# Reading a minibinder interface on a Vibrio DUF2059 protein

The surface this binder covers is mostly helical, with aromatic and aliphatic side chains interspersed with charged ones. It belongs to a DUF2059 domain-containing protein from Vibrio, and the binder is a 70-residue minibinder built on two helices.

Target sequence: MKRILMIIGLVLFSNSSLAGEREALELQVAELMGVSKLVDDIVSTSKSEIVRLNPWLAQASKEASLEPFLRFSKQKYFSAYIDAYSVYTDDELRKLLDFYRSDMGRWYLEKGIEYNEDVVERFTEVSASINDEFLEYLNKFQEAP

Starting binder: MKKLEKLIKEHFKEQDKITKDFLKSAAASFNPDSASLFIQHFHDLSKNEFEFAKKVLKVLDEEEKEEKKK

Structure prediction before any mutation:
């Protein structure tokens, strides 16, 4: 019941739905899965790439102007993830919640955090490598034989 | 050993494959910051997550049936 306070905050995003057992189950599962952090990481990575590839955004005031769009994007990604839970019955969501709270489920979630951190590092390295190769190619093109 | 542990291991292998495929697609793209690439990647990751949950639910249902036989 103490987790209902988190649900009250999220109910304000619903147009006609009030906080109910189904919505509470969805949000509790999403919380344990770290969906909000996953969405934040995806959007933050995209922001870094957008700013790096668009130098005119590097000015602090221009970069800060992206925040309303980034916040909107996070909300859209989060909502889509929650909406996808519609494939589960209430009983299935309860079973998933019980699994994620179990020792095995906690181990899975902890390993997921470790994996996501590694993926972000790998993506950053690949992106930097591609950008470096592109700039090197561009320099060769601008150099007259 | 446990079916659930095997499912978790398989999930992370599939997730790694999805990520590698995404990075290859980005490297091959002339416009690697395309929103469509990110949308496809998020879709692939989310699909894998929901498939894992289906498998977990199946194992949990099988375990419940075995308990009820007792």
């Amino acid at each position: 019941m103490k987790r209902i306070l988190m649900i009250i905050g999220l109910v304000l995003f619903s147009n006609s739905s009030l906080a109910g057992e189904r919505e509470a189950l969805e949000l509790q599962v999403a919380e344990l899965m770290g969906v909000s952090k996953l969405v934040d990481d995806i959007v933050s990575t995209s922001k870094s790439e957008i700013v790096r590839l668009n130098p005119w955004l590097a000015q602090a005031s221009k970069e800060a102007s992206l925040e309303p769009f980034l916040r909107f994007s996070k909300q859209k990604y989060f909502s889509a993830y929650i909406d996808a839970y519609s494939v589960y019955t209430d009983d299935e969501l309860r079973k998933l919640l019980d699994f994620y709270r179990s020792d095995m489920g906690r181990w899975y979630l902890e390993k997921g955090i470790e994996y996501n951190e590694d993926v972000v590092e790998r993506f950053t390295e690949v992106s930097a490598s591609i950008n470096d190769e592109f700039l090197e190619y561009l320099n060769k093109f601008q150099e007259a034989p | 050993m446990k079916k659930l542990e095997k499912l978790i291991k398989e999930h992370f292998k599939e997730q790694d494959k999805i990520t590698k495929d995404f990075l290859k697609s980005a490297a091959a793209s002339f416009n690697p910051d395309s929103a469509s690439l990110f949308i496809q990647h998020f879709h692939d990751l989310s699909k894998n997550e929901f498939e894992f949950a289906k498998k977990v639910l199946k194992v949990l249902d099988e375990e419940e049936k075995e308990e009820k036989k007792k």

Every structure and binding outcome here comes from computation, not measurement. All substitutions are in the binder, and each mutant is made from and compared with the template, the best design so far.

## Glutamate 5 to aspartate, lysine 54 to glutamine, leucine 57 to methionine

Would you expect these substitutions to help the binder engage the target? No, they are predicted to hinder it greatly. In the template, Glu5 rests on target Met104, Lys54 grazes target Tyr88, and Leu57 sits against target Tyr88, Glu92 and Leu96. The mutant cannot be placed reliably, so its contacts offer no explanation.

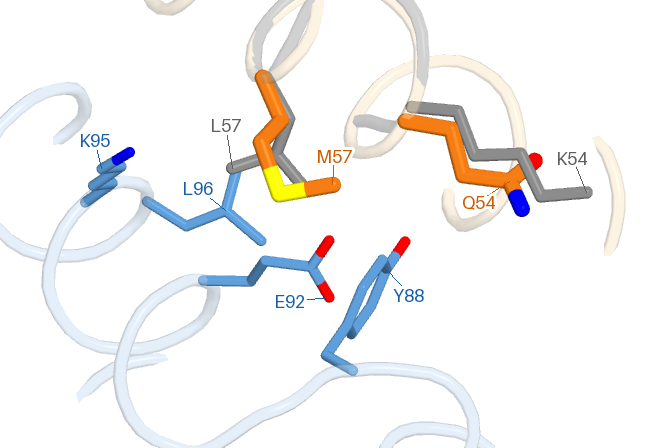
Leucine 57 to methionine and lysine 54 to glutamine, overlaid on the earlier pose near target Tyr88 and Leu96, with old side chains gray, new ones orange and target residues blue. These views use one predicted model apiece and draw its polar contacts as dashes; a bond that most other predictions lack is treated as absent in the text.

## Phenylalanine 38 to histidine

Does this mutant bind less well than the template? No, it is predicted to bind far better and becomes the template. On the second helix, His38 keeps the contact with target Phe123 and adds target Thr45, while binder Ala35 gains a backbone hydrogen bond to target Glu49. A polar ring plausibly suits this spot between an aromatic side chain and a hydroxyl.

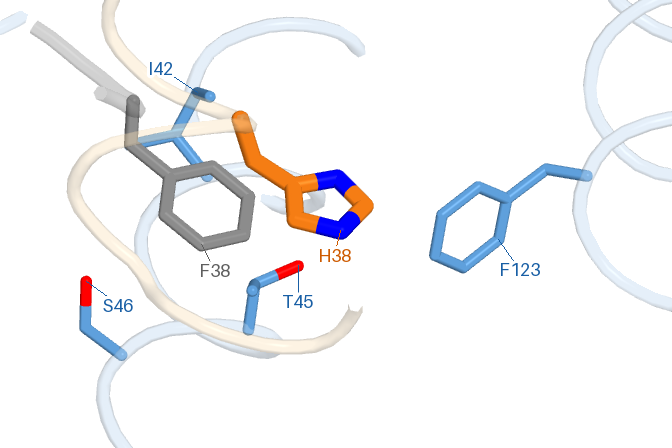
Phenylalanine 38 to histidine, near target Thr45 and Phe123.

## Phenylalanine 12 to leucine, glutamine 15 to isoleucine, aspartate 16 to asparagine

How would you characterise their impact on the bound state? The model has it destabilised. On the first helix, Leu12 trades target Gly112 for Trp107 and Tyr115, and position 15 remains marginal. Neutral Asn16 loses the salt bridge to target Arg122, a plausible cost that is not tested alone.

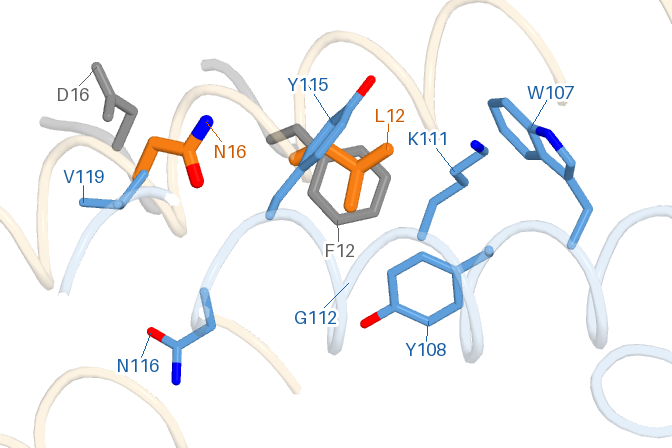
Phenylalanine 12 to leucine and aspartate 16 to asparagine, near target Tyr108 and Tyr115.

## Glutamate 49 to lysine, phenylalanine 50 to methionine, alanine 53 to asparagine

Can you tell whether this mutant gains or loses affinity? It gains predicted affinity, and all three substitutions enter the template. Lys49 stays against target Met33 but gives up a hydrogen bond to target Tyr108. Flexible Met50 keeps target Ala84, Tyr85 and Tyr88, losing Tyr81 and a backbone hydrogen bond. Asn53 leaves target Tyr88, holds Leu96 and hydrogen-bonds to Tyr100. That bond may help, but the credit belongs to the group.

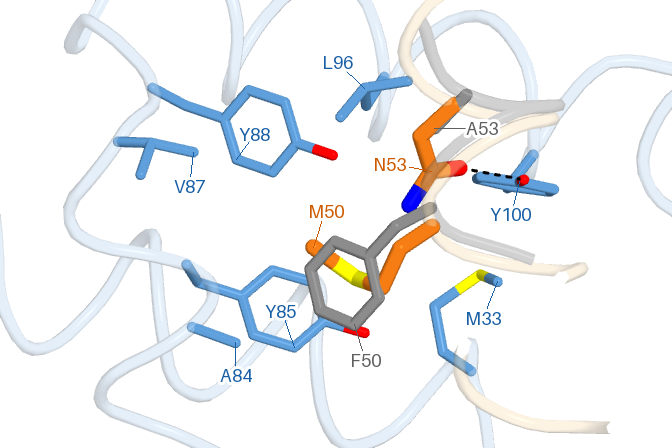
Phenylalanine 50 to methionine and alanine 53 to asparagine, near target Tyr85, Tyr88 and Tyr100.

## Leucine 4 to alanine, phenylalanine 12 to leucine, leucine 57 to isoleucine

Should this set help the binder engage? No, it should hinder engagement, according to the prediction. Ile57 keeps the same partners, but Ala4 now only brushes target Phe99 and Met104, and Leu12 scarcely reaches target Tyr108. The smaller side chains probably leave this hydrophobic patch underfilled.

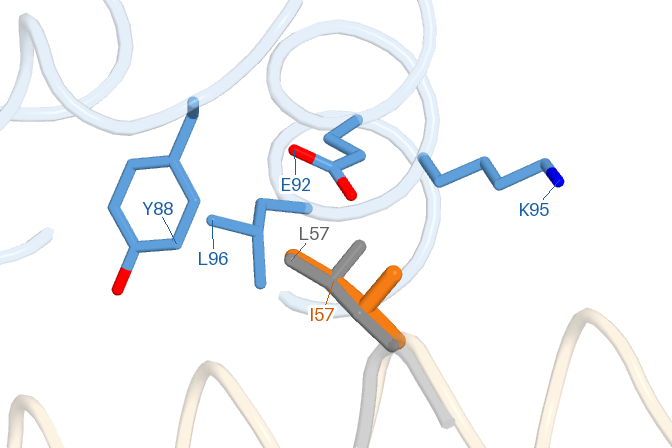
Leucine 57 to isoleucine, near target Tyr88, Glu92 and Leu96.

## Phenylalanine 12 to tryptophan, glutamine 15 to isoleucine, aspartate 16 to valine

Does this mutant bind less well than the template? Yes, far less well in the model. Trp12 spreads across target Trp107, Lys111, Gly112 and Tyr115 but leaves Tyr108, which Ile15 now touches. Val16 can make neither the hydrogen bond to target Tyr115 nor the salt bridge to Arg122. Added hydrophobic bulk seems a poor exchange for these polar links.

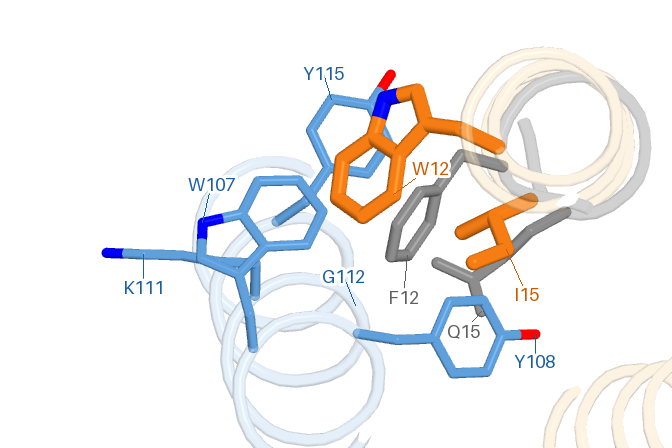
Phenylalanine 12 to tryptophan and glutamine 15 to isoleucine, near target Trp107, Tyr108 and Tyr115.

## Lysine 20 to glycine, aspartate 33 to serine, valine 56 to phenylalanine

What do these substitutions do to the bound state? They are predicted to destabilise it severely. Positions 20 and 33 lose faint contacts, while Phe56 adds target Leu96 to Phe99. Binder Met1 and Glu5 leave target Met104. The larger ring may displace the first helix, or glycine may weaken it.

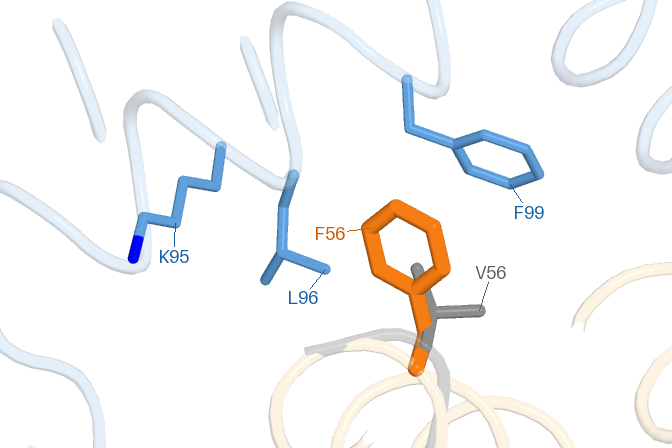
Valine 56 to phenylalanine, near target Leu96 and Phe99.

## Phenylalanine 22 to leucine, leucine 23 to phenylalanine, methionine 50 to phenylalanine

Is affinity gained or lost here? Predicted affinity is lost. All three positions keep their partners: target Phe123 for Leu22, Arg122 and Phe123 for Phe23, and Ala84, Tyr85 and Tyr88 for Phe50. However, binder Pro32 leaves target Phe123 and Ala35 loses its hydrogen bond, suggesting a shift around the loop.

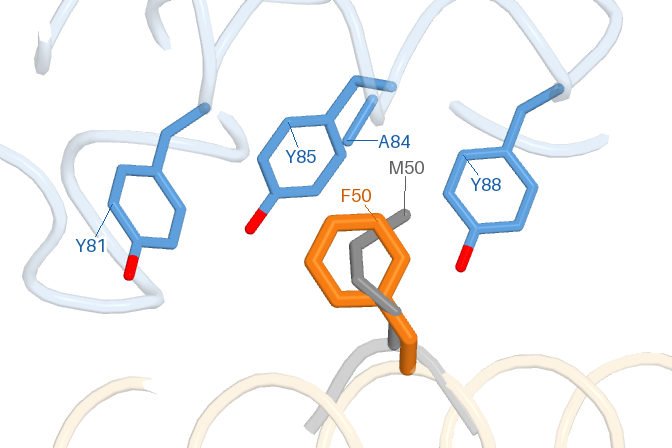
Methionine 50 to phenylalanine, near target Ala84, Tyr85 and Tyr88.

## Glutamate 5 to arginine, isoleucine 8 to methionine, phenylalanine 12 to leucine

Would you expect this combination to help engagement? No, the computed effect is to hinder it. Arg5 still meets target Met104, and Met8 keeps target Met104, Trp107 and Tyr108. Leu12 swaps target Lys111 for Trp107. Such similar contacts explain little, though position 12 again loses its ring.

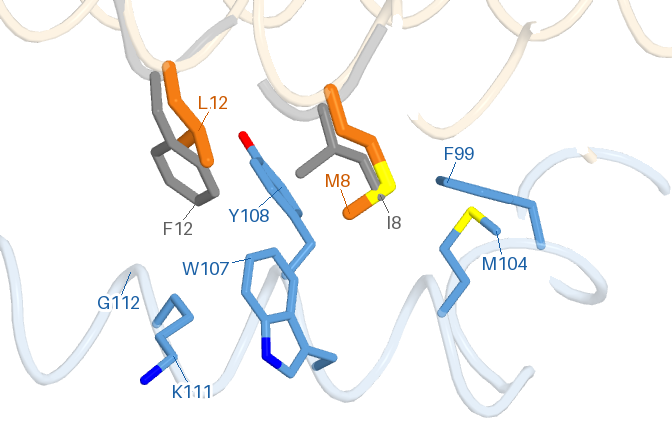
Isoleucine 8 to methionine and phenylalanine 12 to leucine, near target Met104, Trp107 and Tyr108.

## Alanine 35 to arginine, histidine 38 to leucine, glutamate 64 to aspartate

Does this mutant bind less well than the template? Yes, its predicted binding is much weaker. Arg35 loses alanine's close fit against target Thr45 and Glu49, including the backbone hydrogen bond. Leu38 keeps target Phe123 but drops Thr45, while Asp64 preserves the salt bridge to target Lys95. Arginine may be too large here, despite the nearby negative charge.

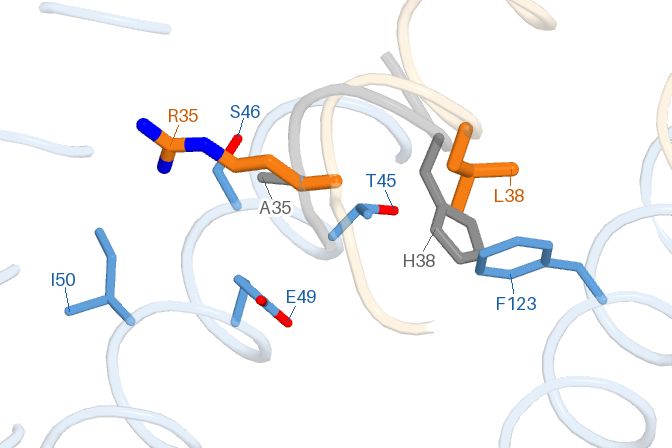
Alanine 35 to arginine and histidine 38 to leucine, near target Thr45, Glu49 and Phe123.

## Asparagine 31 to glycine, methionine 50 to phenylalanine, glutamate 51 to aspartate

How does the bound state respond? It is strongly destabilised in the model. Gly31 loses a glancing contact with target Arg52, Phe50 misses target Tyr88, and position 51 has no lasting partner either way. Binder Pro32 also leaves target Phe123 and Ile130, so both loop and helix may contribute.

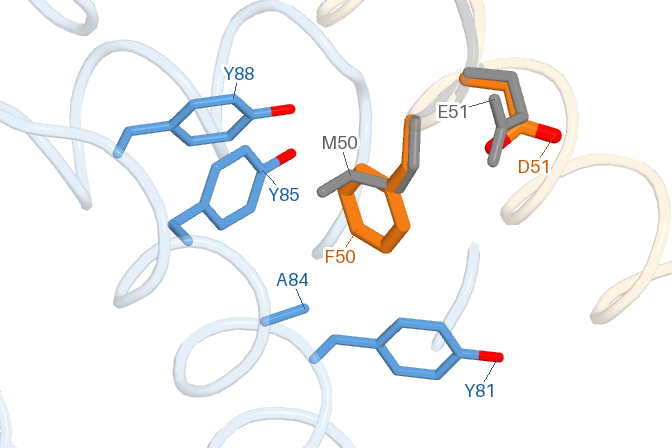
Methionine 50 to phenylalanine and glutamate 51 to aspartate, with target Tyr85 and Tyr88.

## Histidine 41 to isoleucine, leucine 60 to aspartate, glutamate 64 to tyrosine

Does this mutant gain or lose affinity? It loses a great deal of predicted affinity. Position 41 stays peripheral. In the template, Leu60 lies against target Lys95 and Glu64 pairs with its charge; neither replacement holds on. Asp60 has a complementary charge but is perhaps too short.

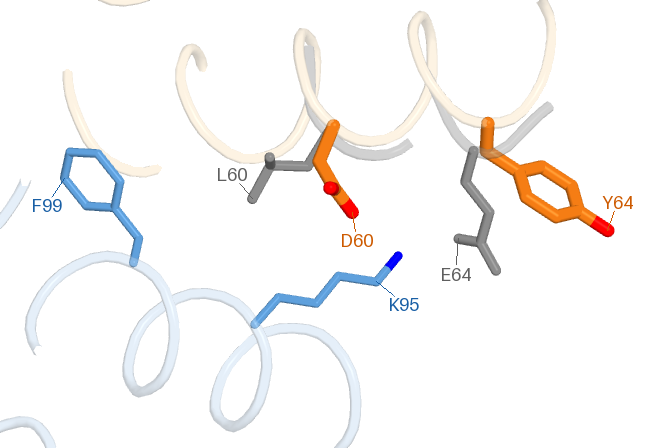
Leucine 60 to aspartate and glutamate 64 to tyrosine, near target Lys95 and Phe99.

## Leucine 4 to alanine, leucine 23 to proline, phenylalanine 42 to leucine

Are these substitutions likely to help engagement? No, they are predicted to impair it badly. Ala4 loses target Phe99 and Met104, and Leu42 keeps target Leu38 and Asp41 but loses Ile42. Pro23 exchanges target Arg122 and Phe123 for Val126. Proline lacks a backbone amide hydrogen and may distort the first helix.

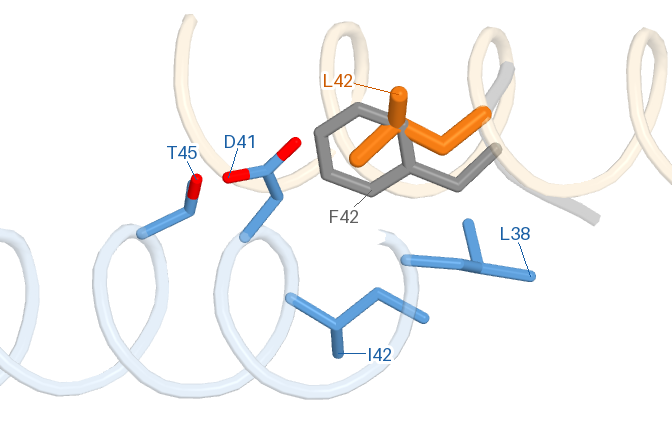
Phenylalanine 42 to leucine, near target Leu38, Asp41 and Ile42.

## Leucine 45 to glutamine

Does this mutant bind less well than the template? Yes, the prediction is weaker binding. Neither side chain contacts the target consistently, yet binder Ala35 slips off target Thr45. Leucine may support the binder's own fold in a way that polar glutamine cannot.

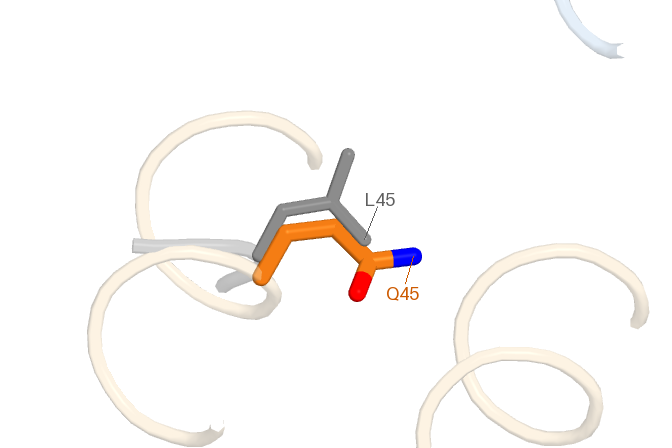
Leucine 45 to glutamine, with no target residue close enough to be drawn.

## Asparagine 31 to glycine

What is the impact of this substitution alone on the bound state? It is predicted to destabilise it. Asn31 only grazes target Arg52, but with glycine, binder Pro32 again loses target Phe123 and Ile130, and binder Leu23 loses target Arg122. Glycine's flexibility probably unsettles the loop.

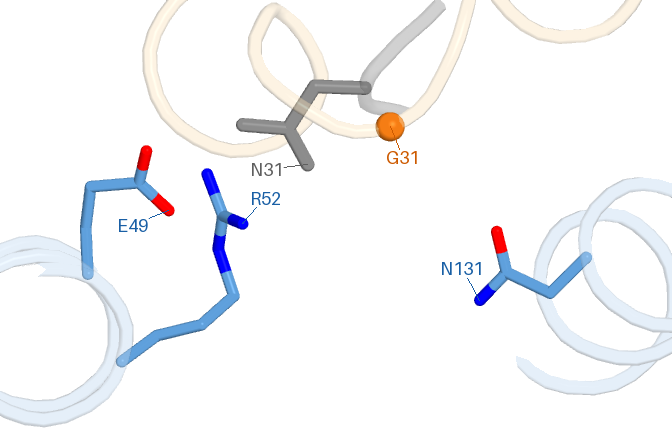
Asparagine 31 to glycine, near target Glu49, Arg52 and Asn131.

## Valine 59 to alanine

Can you tell whether affinity rises or falls? It does neither: predicted affinity is about the same, and the template keeps Val59. Neither residue has a lasting target contact, and although binder Leu23 picks up target Val126, this second-helix position seems to tolerate a smaller side chain.

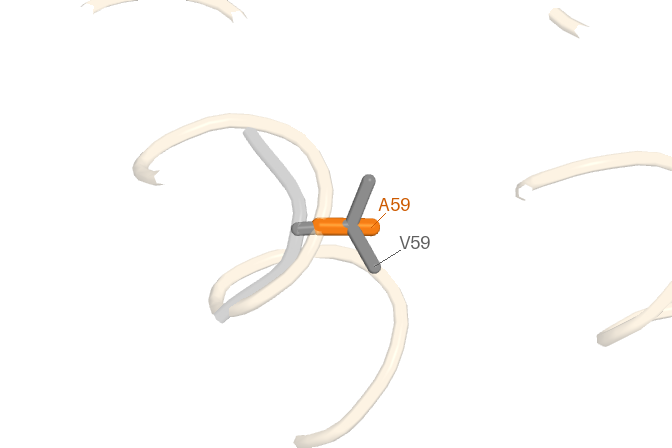
Valine 59 to alanine, with no target residue near enough to be shown.

## Leucine 23 to phenylalanine, aspartate 33 to glycine, serine 34 to alanine

Would you expect these substitutions to aid engagement? No, the model has them hindering it. Phe23 keeps target Arg122 and Phe123, and loop positions 33 and 34 still only skim the surface near target Glu49. Binder Pro32 loses target Phe123 and Ala35 loses target Thr45, perhaps through a looser loop or crowding by the ring.

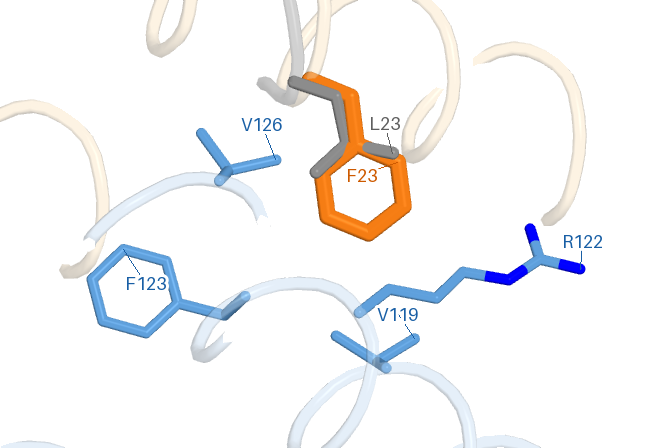
Leucine 23 to phenylalanine, near target Arg122 and Phe123.

## Phenylalanine 12 to isoleucine

Does this mutant bind less well than the template? Yes, it is predicted to bind less well. Phe12 lies against target Tyr108 and Lys111, whereas Ile12 keeps no stable contact. The shorter, branched side chain apparently cannot replace the ring's reach and flat face.

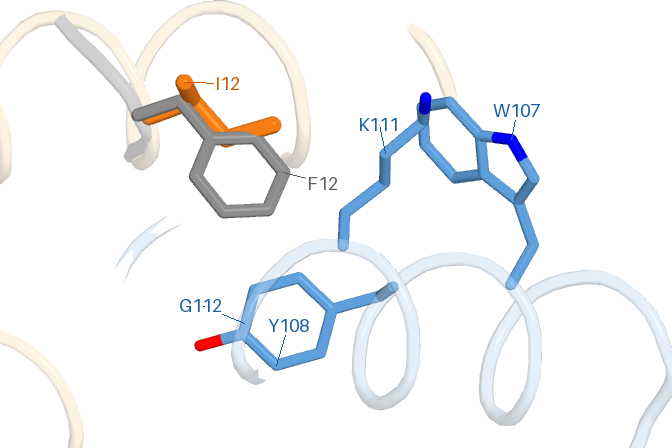
Phenylalanine 12 to isoleucine, near target Tyr108 and Lys111.

## What this target wants from a binder

The best design carries phenylalanine 38 to histidine, glutamate 49 to lysine, phenylalanine 50 to methionine and alanine 53 to asparagine. Its interface is confidently modelled, and its predicted binding is far better than the starting binder's.

Final binder: MKKLEKLIKEHFKEQDKITKDFLKSAAASFNPDSASLHIQHFHDLSKNKMEFNKKVLKVLDEEEKEEKKK

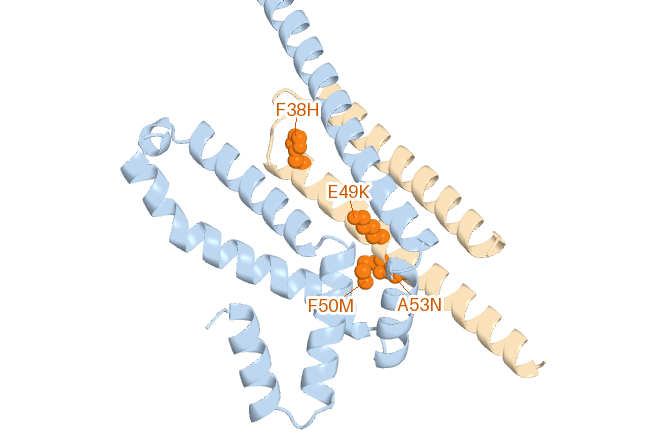
The final complex, with the target pale blue, the binder pale orange and side chains that differ from the start as orange spheres.

On the binder's first helix, the predictions favor hydrophobic Leu4 and Ile8 over target Met104, aromatic Phe12 against target Tyr108, and acidic Asp16 beside target Tyr115 and Arg122. Binder Phe22, Leu23 and Pro32 gather around target Phe123.

On the second helix, they favor small Ala35 and the polar ring of His38 at target Thr45, with Phe42 on target Ile42. Lys49, Met50 and Asn53 are favored together, the asparagine bonding to target Tyr100. Binder Leu57 covers target Tyr88 and Leu96, while hydrophobic Leu60 and acidic Glu64 hold target Lys95.

Single substitutions support His38, Phe12, Asn31 and Leu45 most directly; the other preferences rest on grouped changes or contacts. The predictions argue against glycine in the loop, proline in the first helix, added bulk at positions 35 and 56, removing either salt bridge, and assuming that a residue without target contacts is free to change.